# A nanobody against a gammaproteobacterial toxin

The target is a toxin from Gammaproteobacteria, or possibly one domain of it: MNDKSVRKHIKVTAKARNDLLEIGNFTESKWGRSQRNHYLKQMDEAFNLIGDSPKIGKDRSHVLAGYRSFQQGSHVIYYRESETIEIIRVLHERMDVERHIQKA

The starting nanobody, numbered sequentially along its chain: QVQLVESGGGLVQAGGSLRLSCAASGATDGGYTMTWFRQAPGKEREFVAAVNLLSGSTTYLPSVKGRFTISRDNAKNTVYLQMSSLKPEDTAVYYCGGSRGIGVTRPEYVDYWGQGTQVTVSS

A model of the two together, with the target as the first chain:
């Protein structure tokens, strides 16, 4: 466990929080609260993994400088690394990333 | 802007119970984690418990685990801290804090603070 002491703080933007709220509401309506909580917990685990290994995601600098993406379930986590790690968006895998991110 | 208001503090004898409330109002899109901290006179703010506002996952200071329970009511935008088996060393001002961060256990990562509510546990 060599890197635990250098883990960067992870922040969730307002837009990403709203993405997660919508994902949670949809998941609950389709499969119930237990499945909603399970899926959102898996998202938190993915965020922690990104915090431990920020380079694990795909480089998306061609969209915006410093962006990376990481697949979790049917969604893709878009984040950027600076002094902290910012979770920018969590979008369904079929969404047009340029349309949904360029206003950020 | 988010406004946080704590309530439920007071004087209680050792072994007693209290429930603290933290009501959030205003723009609620700024928080991911709600965290309780406490501060005794002359000491730094100490992490007590945290809850993820979306998943409901919780984390506790080891010395309060099993005695304190953090929970939330999404419909009321309110987080609770149920304190049981209170000890004199639990005496402190209790603050709730909201953060866009994950797993917030340090005060510097809190984005919004409440005013605090005094808990006094007499022996």
């Amino acid at each position: 466990m060599n890197d635990k002491s250098v883990r960067k703080h992870i922040k969730v933007t307002a837009k990403a929080r709203n993405d997660l709220l919508e994902i949670g509401n949809f998941t609950e309506s389709k499969w119930g609260r237990s499945q909603r909580n399970h899926y959102l917990k898996q998202m938190d685990e993915a965020f922690n993994l990104i915090g431990d290994s920020p380079k694990i995601g795909k480089d998306r600098s061609h969209v915006l400088a410093g962006y990376r993406s990481f697949q979790q379930g049917s969604h893709v986590i878009y984040y950027r690394e600076s002094e902290t790690i910012e979770i920018i968006r969590v979008l369904h895998e079929r969404m047009d990333v340029e349309r949904h991110i360029q206003k950020a | 802007q988010v406004q946080l208001v704590e309530s439920g503090g007071g004087l209680v004898q050792a072994g007693g119970s209290l429930r603290l409330s933290c009501a959030a109002s205003g723009a609620t899109d700024g928080g991911y984690t709600m965290t309780w901290f406490r501060q005794a006179p002359g000491k730094e703010r100490e992490f007590v418990a945290a809850v993820n506002l979306l998943s409901g996952s919780t984390t506790y200071l080891p010395s309060v685990k099993g005695r304190f329970t953090i929970s939330r009511d999404n419909a009321k935008n309110t987080v609770y801290l149920q304190m049981s088996s209170l000890k004199p060393e639990d005496t402190a001002v209790y603050y709730c804090g909201g953060s866009r961060g994950i797993g917030v256990t340090r005060p510097e990562y809190v984005d919004y603070w409440g005013q605090g509510t005094q808990v006094t546990v007499s022996s």

All structures here are computer models, and every effect on binding is predicted from them rather than measured.

## The loops facing the target's Val12, Arg17 and Asp44

What does Asn52Ser/Arg100Thr do to the starting nanobody? The pair is predicted to be helpful, and this design becomes the current lead. In CDR2, Ser52 keeps the hydrogen bond that asparagine made to the target's Asp44. In CDR3, Thr100 keeps the backbone pairing with the target's Val12. Elsewhere, framework Arg72 no longer sits near the target's Arg36. Relief of that repulsion may contribute, but neither change can be credited alone.

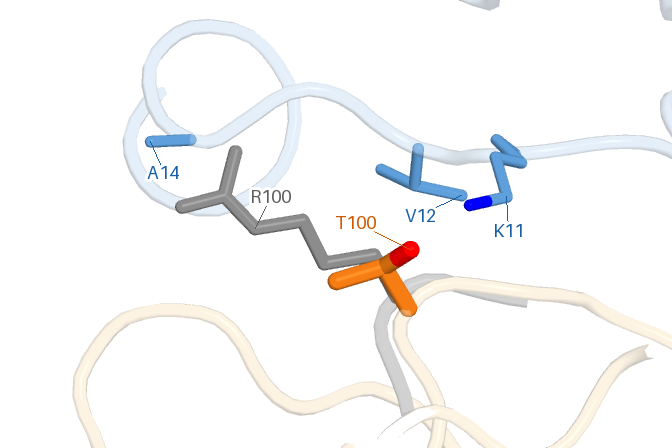
Arg100Thr beside the target's Lys11, Val12 and Ala14, with the old side chain gray, the new one orange and target residues blue. Only one of the repeated predictions is pictured each time, with dashes for its possible hydrogen bonds; the description keeps to bonds found in a majority of the models.

How does Gly31Leu fare in CDR1? It ranks higher and is carried forward. Glycine's backbone bonded to the target's Arg17, whereas leucine only grazes that residue. The binder's Ile102 also loses contact with the target's Val12, and Arg72 returns to the vicinity of the target's Arg36. These contacts do not explain the gain.

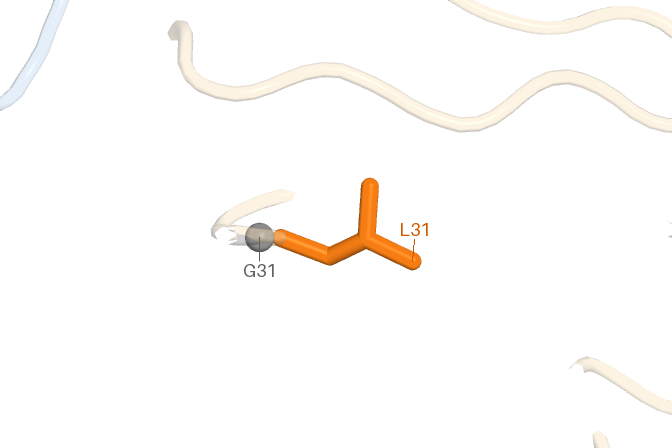
Gly31Leu, with no target residue close enough to be drawn.

And Thr100Val/Arg106Lys, both in CDR3? This design is inferior by the score, so the lead stands. Val100 retains the backbone pairing with the target's Val12 and adds contact with its Lys11. Arg106 brushed the target's Val6, while lysine finds no steady partner. Losing either threonine's hydroxyl or arginine's reach could be responsible.

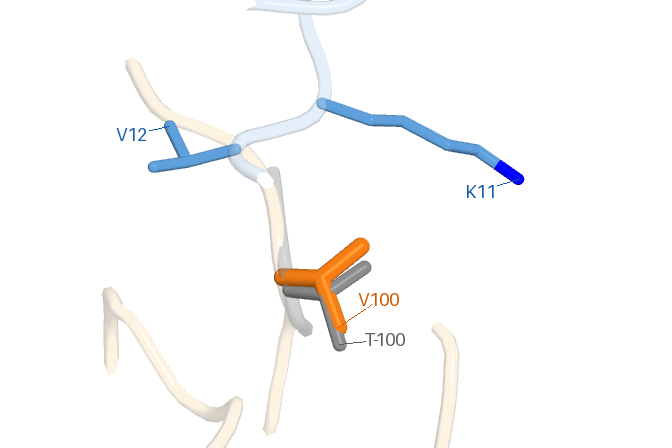
Thr100Val beside the target's Lys11 and Val12.

## CDR2 and the target's helices

What happens with Leu54Gly? It is predicted to be very harmful. Leucine rested against the target's Leu20 and Leu21, and its backbone bonded to the target's Arg36. Glycine loses all of this and merely skims the target's Arg36 and Leu40. The likely lesson is that this greasy patch of helix needs a hydrophobic side chain to cover it.

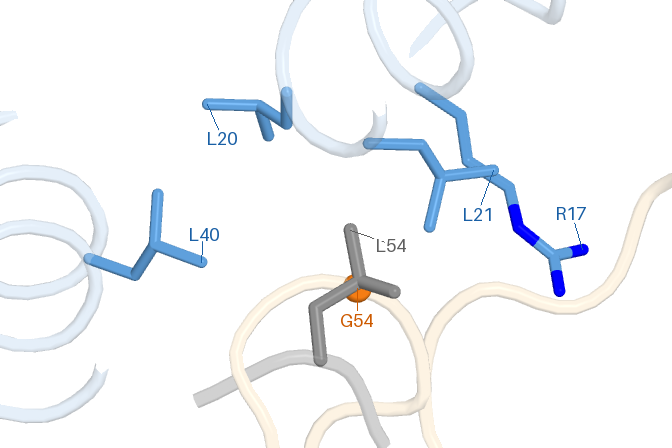
Leu54Gly facing the target's Arg17, Leu20, Leu21 and Leu40.

What about Leu54Phe/Ile102Ser? The design is superior by the score and becomes the current lead. Phe54 preserves leucine's contacts and extends to the target's Arg17. Ser102 gives up isoleucine's contacts with the target's Asp44 and Phe47, but still lies against its Ile10 and pairs with that residue's backbone. A broader hydrophobic cover at position 54 would fit the glycine result, although Ser102 may share the credit.

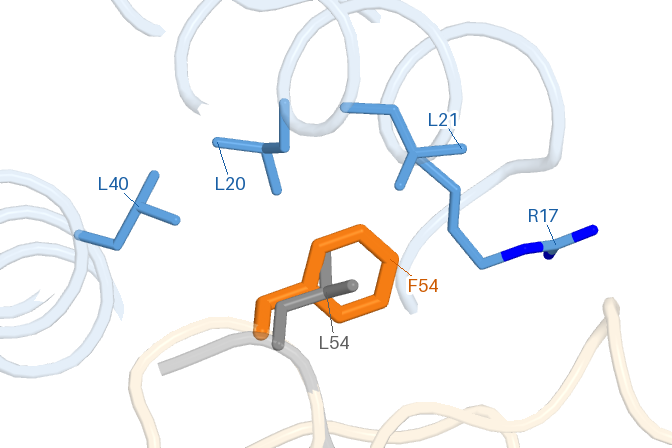
Leu54Phe facing the target's Arg17, Leu20, Leu21 and Leu40.

Where does Phe54Leu/Ser55Glu land? It ranks far lower. Leu54 no longer reaches the target's Arg17. Ser55 lay against the target's Leu40 and Lys41 and hydrogen-bonded to its Asp44; glutamate keeps the packing but replaces that bond with a nearby like charge. The binder's Ser52 also loses its bond to that aspartate.

New links form, including a salt bridge from the binder's Asp111 to the target's Lys11, without making up the difference. Since earlier leads carried Leu54, the charge at position 55 is the stronger suspect.

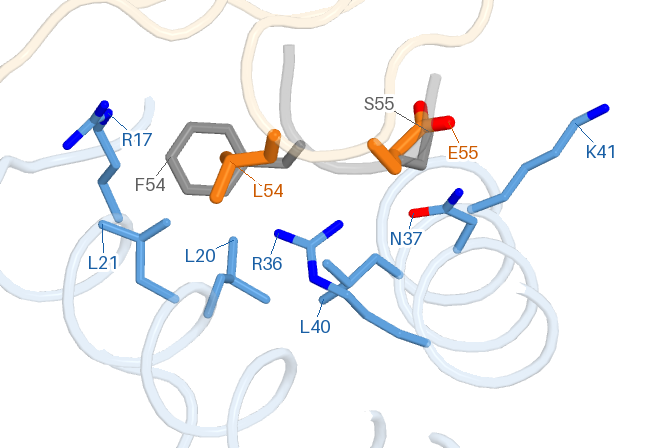
Phe54Leu/Ser55Glu among the target's Arg17, Leu20, Leu21, Arg36, Asn37, Leu40 and Lys41.

## Around the target's Asp44 and His9

What comes of Ser55Gln/Val104His? This design is greatly inferior by the score. In the lead, Ser55 bonds to the target's Asp44 and Val104 lightly touches its His9. The variant cannot be placed on the target with confidence, so there are no reliable new contacts to read, and either change could be the cause.

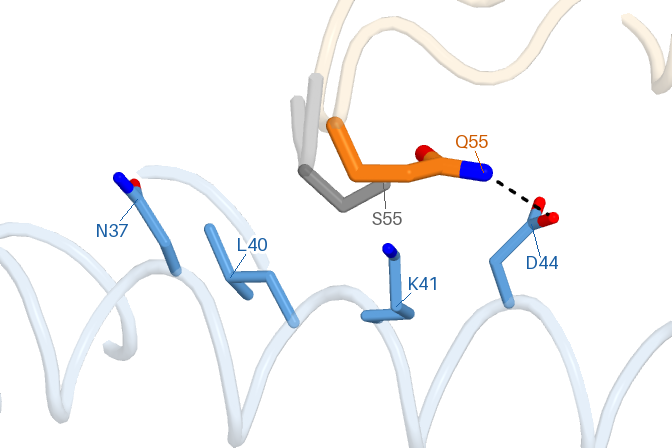
Ser55Gln near the target's Asn37, Leu40, Lys41 and Asp44.

How about Val104Gln on its own? It is predicted to be strongly harmful. Glutamine turns valine's faint touch on the target's His9 into close packing and a hydrogen bond, so the contacts do not account for the loss. An added hydrogen bond is no guarantee of a better design.

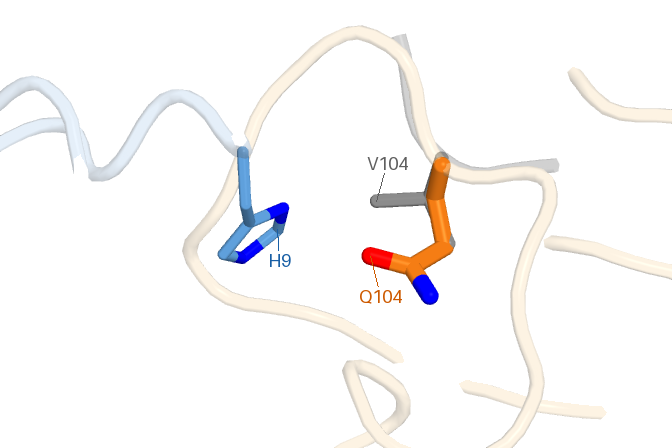
Val104Gln beside the target's His9.

Does Ser55Arg suit this surface? It ranks far below the lead, and its binding position is uncertain. Arginine could in principle pair with the target's Asp44, but it is much longer than serine and would bring positive charge close to the target's Lys41. Perhaps the space admits only a short side chain.

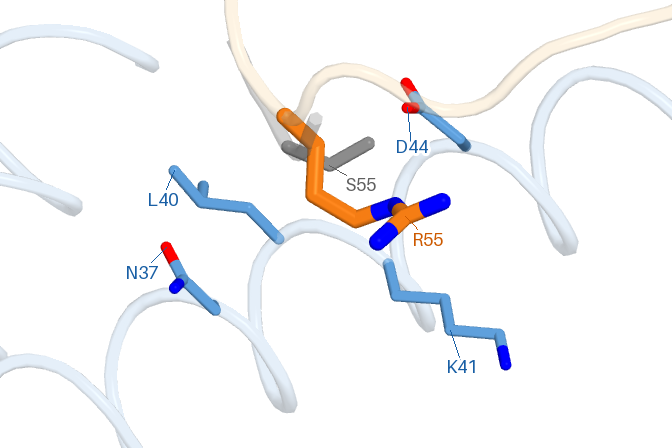
Ser55Arg near the target's Asn37, Leu40, Lys41 and Asp44.

What follows from Tyr32Arg/Ser55Ala? The predicted harm is large, and no dependable arrangement of the complex emerges. In the lead, CDR1's Tyr32 nestles among the target's Val12, Leu20, Asp44 and Phe47 and hydrogen-bonds to the aspartate. Arginine puts a charge into that largely hydrophobic setting, while alanine removes the Ser55 hydroxyl that also bonds to the aspartate. Either loss might be enough.

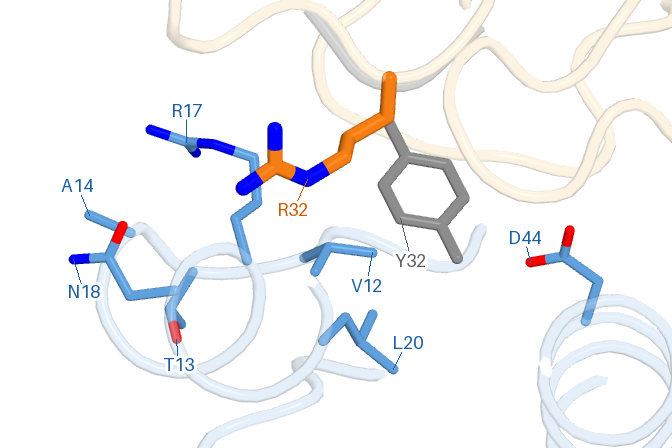
Tyr32Arg, laid onto the earlier design's pose, with the target's Val12, Thr13, Ala14, Arg17, Asn18, Leu20 and Asp44.

## CDR3 along the target's strand, and the edge of CDR1

Does Ser99Asn matter? It is predicted to be harmless but no help, and the lead stays. Serine just grazed the target's His9, and asparagine has no steady contact. The backbone bonds from the binder's Asp29 to the target's Arg17 and from Thr100 to its Val12 drop out, as does the repulsion between Arg72 and the target's Arg36. These effects may offset one another, or each may be small.

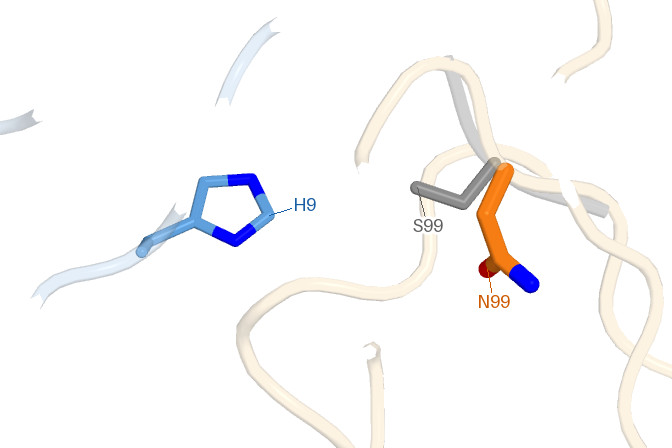
Ser99Asn near the target's His9.

What is the effect of Asp29Thr/Gly101Tyr? The design ranks lower. Thr29 keeps the backbone bond to the target's Arg17. Gly101 only skimmed the target's His9, Ile10 and Lys11, whereas tyrosine presses against them and reaches its Thr84. The extra contact does not explain the decline, though glycine may allow a loop shape that larger residues strain.

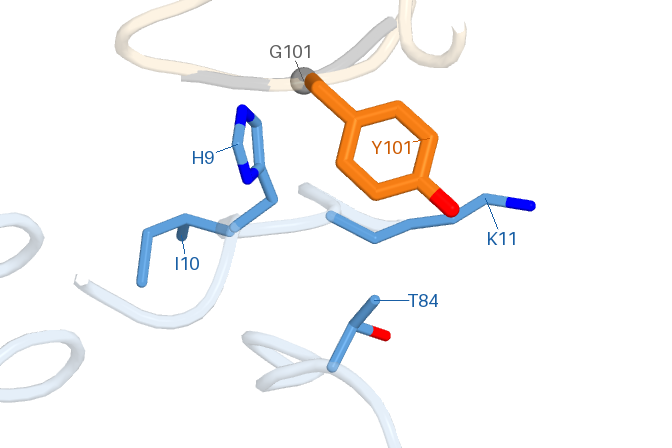
Gly101Tyr against the target's His9, Ile10, Lys11 and Thr84.

And Asp29Glu alone? It ranks about level with the lead and is not adopted. Glutamate keeps both the negative charge and the bond to the target's Arg17. That bond comes from the backbone, which probably makes side-chain length unimportant.

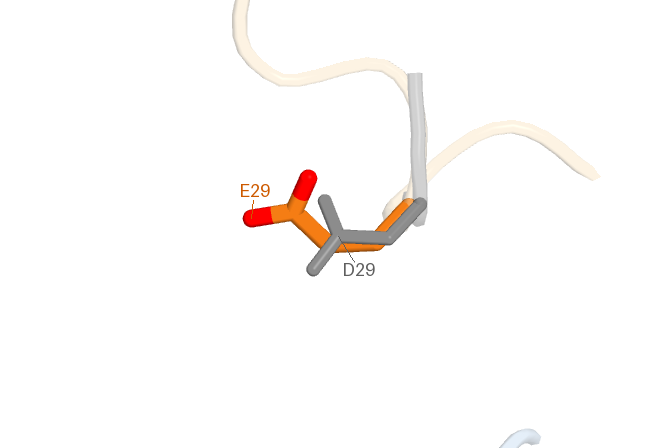
Asp29Glu, with no target residue near enough to be shown.

## The helical face and the neighbouring strand

How does Ser55Tyr compare with the lead? It is far inferior by the score, and the model settles on no trustworthy placement. Tyrosine has a hydroxyl, as serine does, but holds it at the end of a large ring. Together with the arginine result, this suggests little room beside the target's Leu40, Lys41 and Asp44.

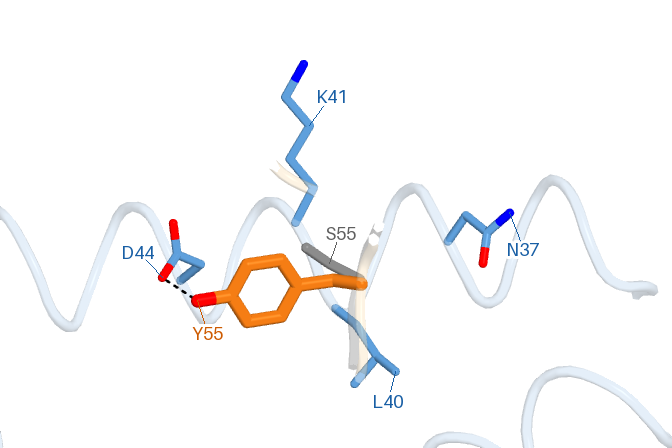
Ser55Tyr near the target's Asn37, Leu40, Lys41 and Asp44.

What does Tyr32Asp/Ser55Gly bring? It ranks much lower, again with an unresolved binding position. Aspartate removes the ring that met the target's Val12, Leu20 and Phe47, and would set a like charge near its Asp44. Glycine removes serine's hydroxyl. Since Tyr32 changes only alongside Ser55, its importance is inferred mainly from its contacts.

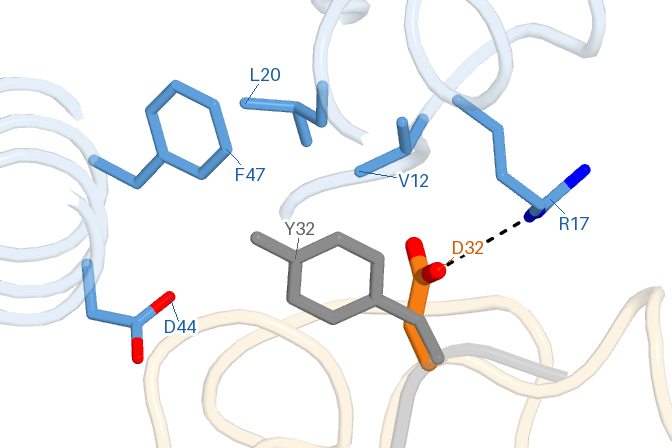
Tyr32Asp among the target's Val12, Arg17, Leu20, Asp44 and Phe47.

How does CDR3 take Ser99Gly/Gly101Asn? The pair is predicted to be very harmful. Both positions lose their light touch on the target's His9, while Asn101 still brushes its Ile10 and Lys11. Such small differences hardly explain the drop. Moving a glycine may alter the loop's preferred shape, and a need for Gly101 would also fit the design with tyrosine there.

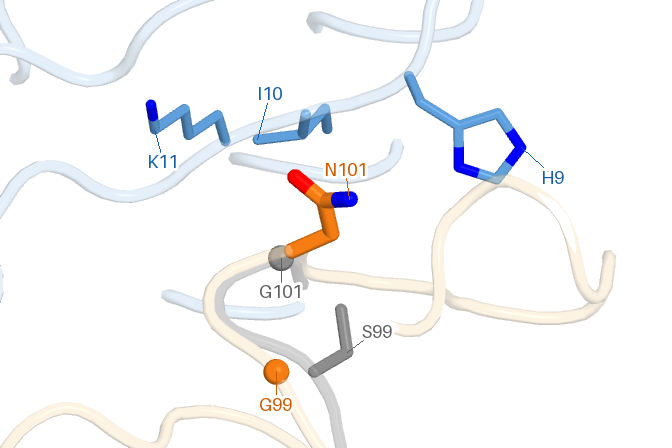
Ser99Gly/Gly101Asn near the target's His9, Ile10 and Lys11.

What does Ser57Asp do in CDR2? It is predicted to be harmless, with no clear gain, so the lead is unchanged. Serine lightly touched the target's Lys41 and Asp44, and aspartate settles against the lysine without forming a salt bridge. This position seems peripheral enough to tolerate a charge.

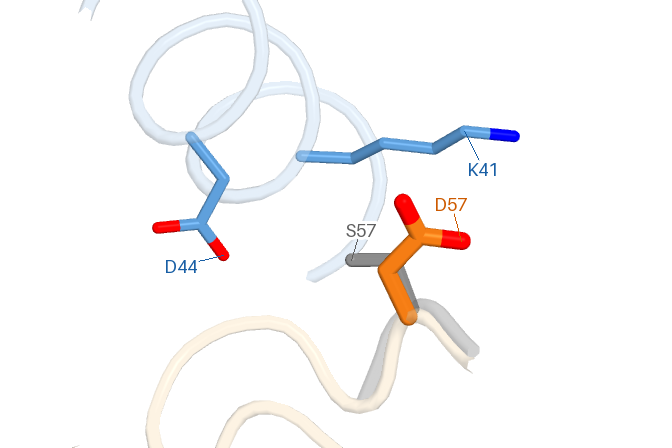
Ser57Asp beside the target's Lys41 and Asp44.

## What this target wants

The best design carries Gly31Leu/Asn52Ser/Leu54Phe/Arg100Thr/Ile102Ser. It ranks far above the start, and its interface is modelled with confidence.

Its sequence is: QVQLVESGGGLVQAGGSLRLSCAASGATDGLYTMTWFRQAPGKEREFVAAVSLFSGSTTYLPSVKGRFTISRDNAKNTVYLQMSSLKPEDTAVYYCGGSTGSGVTRPEYVDYWGQGTQVTVSS

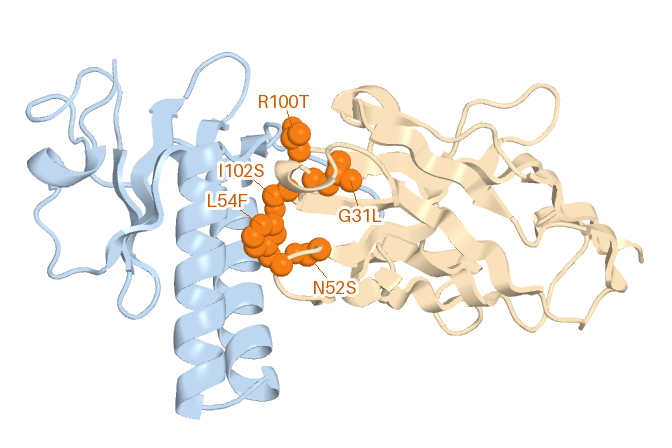
The final complex, with the target pale blue, the binder pale orange and side chains that differ from the start as orange spheres.

On the target's helices, the predictions favor a large hydrophobic side chain at binder position 54, covering Leu20 and Leu21. They favor hydroxyls around the target's Asp44, supplied by the binder's Tyr32, Ser52 and Ser55, with the tyrosine ring also meeting nearby hydrophobic residues. Position 55 looks especially restrictive: every design that replaces its serine ranks far lower, although only arginine and tyrosine are tested alone.

Along the target's strand, the favored design pairs the backbones of Thr100 and Ser102 with the target's Val12 and Ile10, keeps Gly101 between them, and rests Tyr109 against the target's His9. Leucine is preferred to glycine at binder position 31 for reasons the contacts leave open, while positions 29, 57 and 99 each tolerate a modest change.

The predictions argue against glycine at binder position 54, bulk or charge at 55 and glutamine at 104, and, less directly, against replacing Tyr32 or Gly101.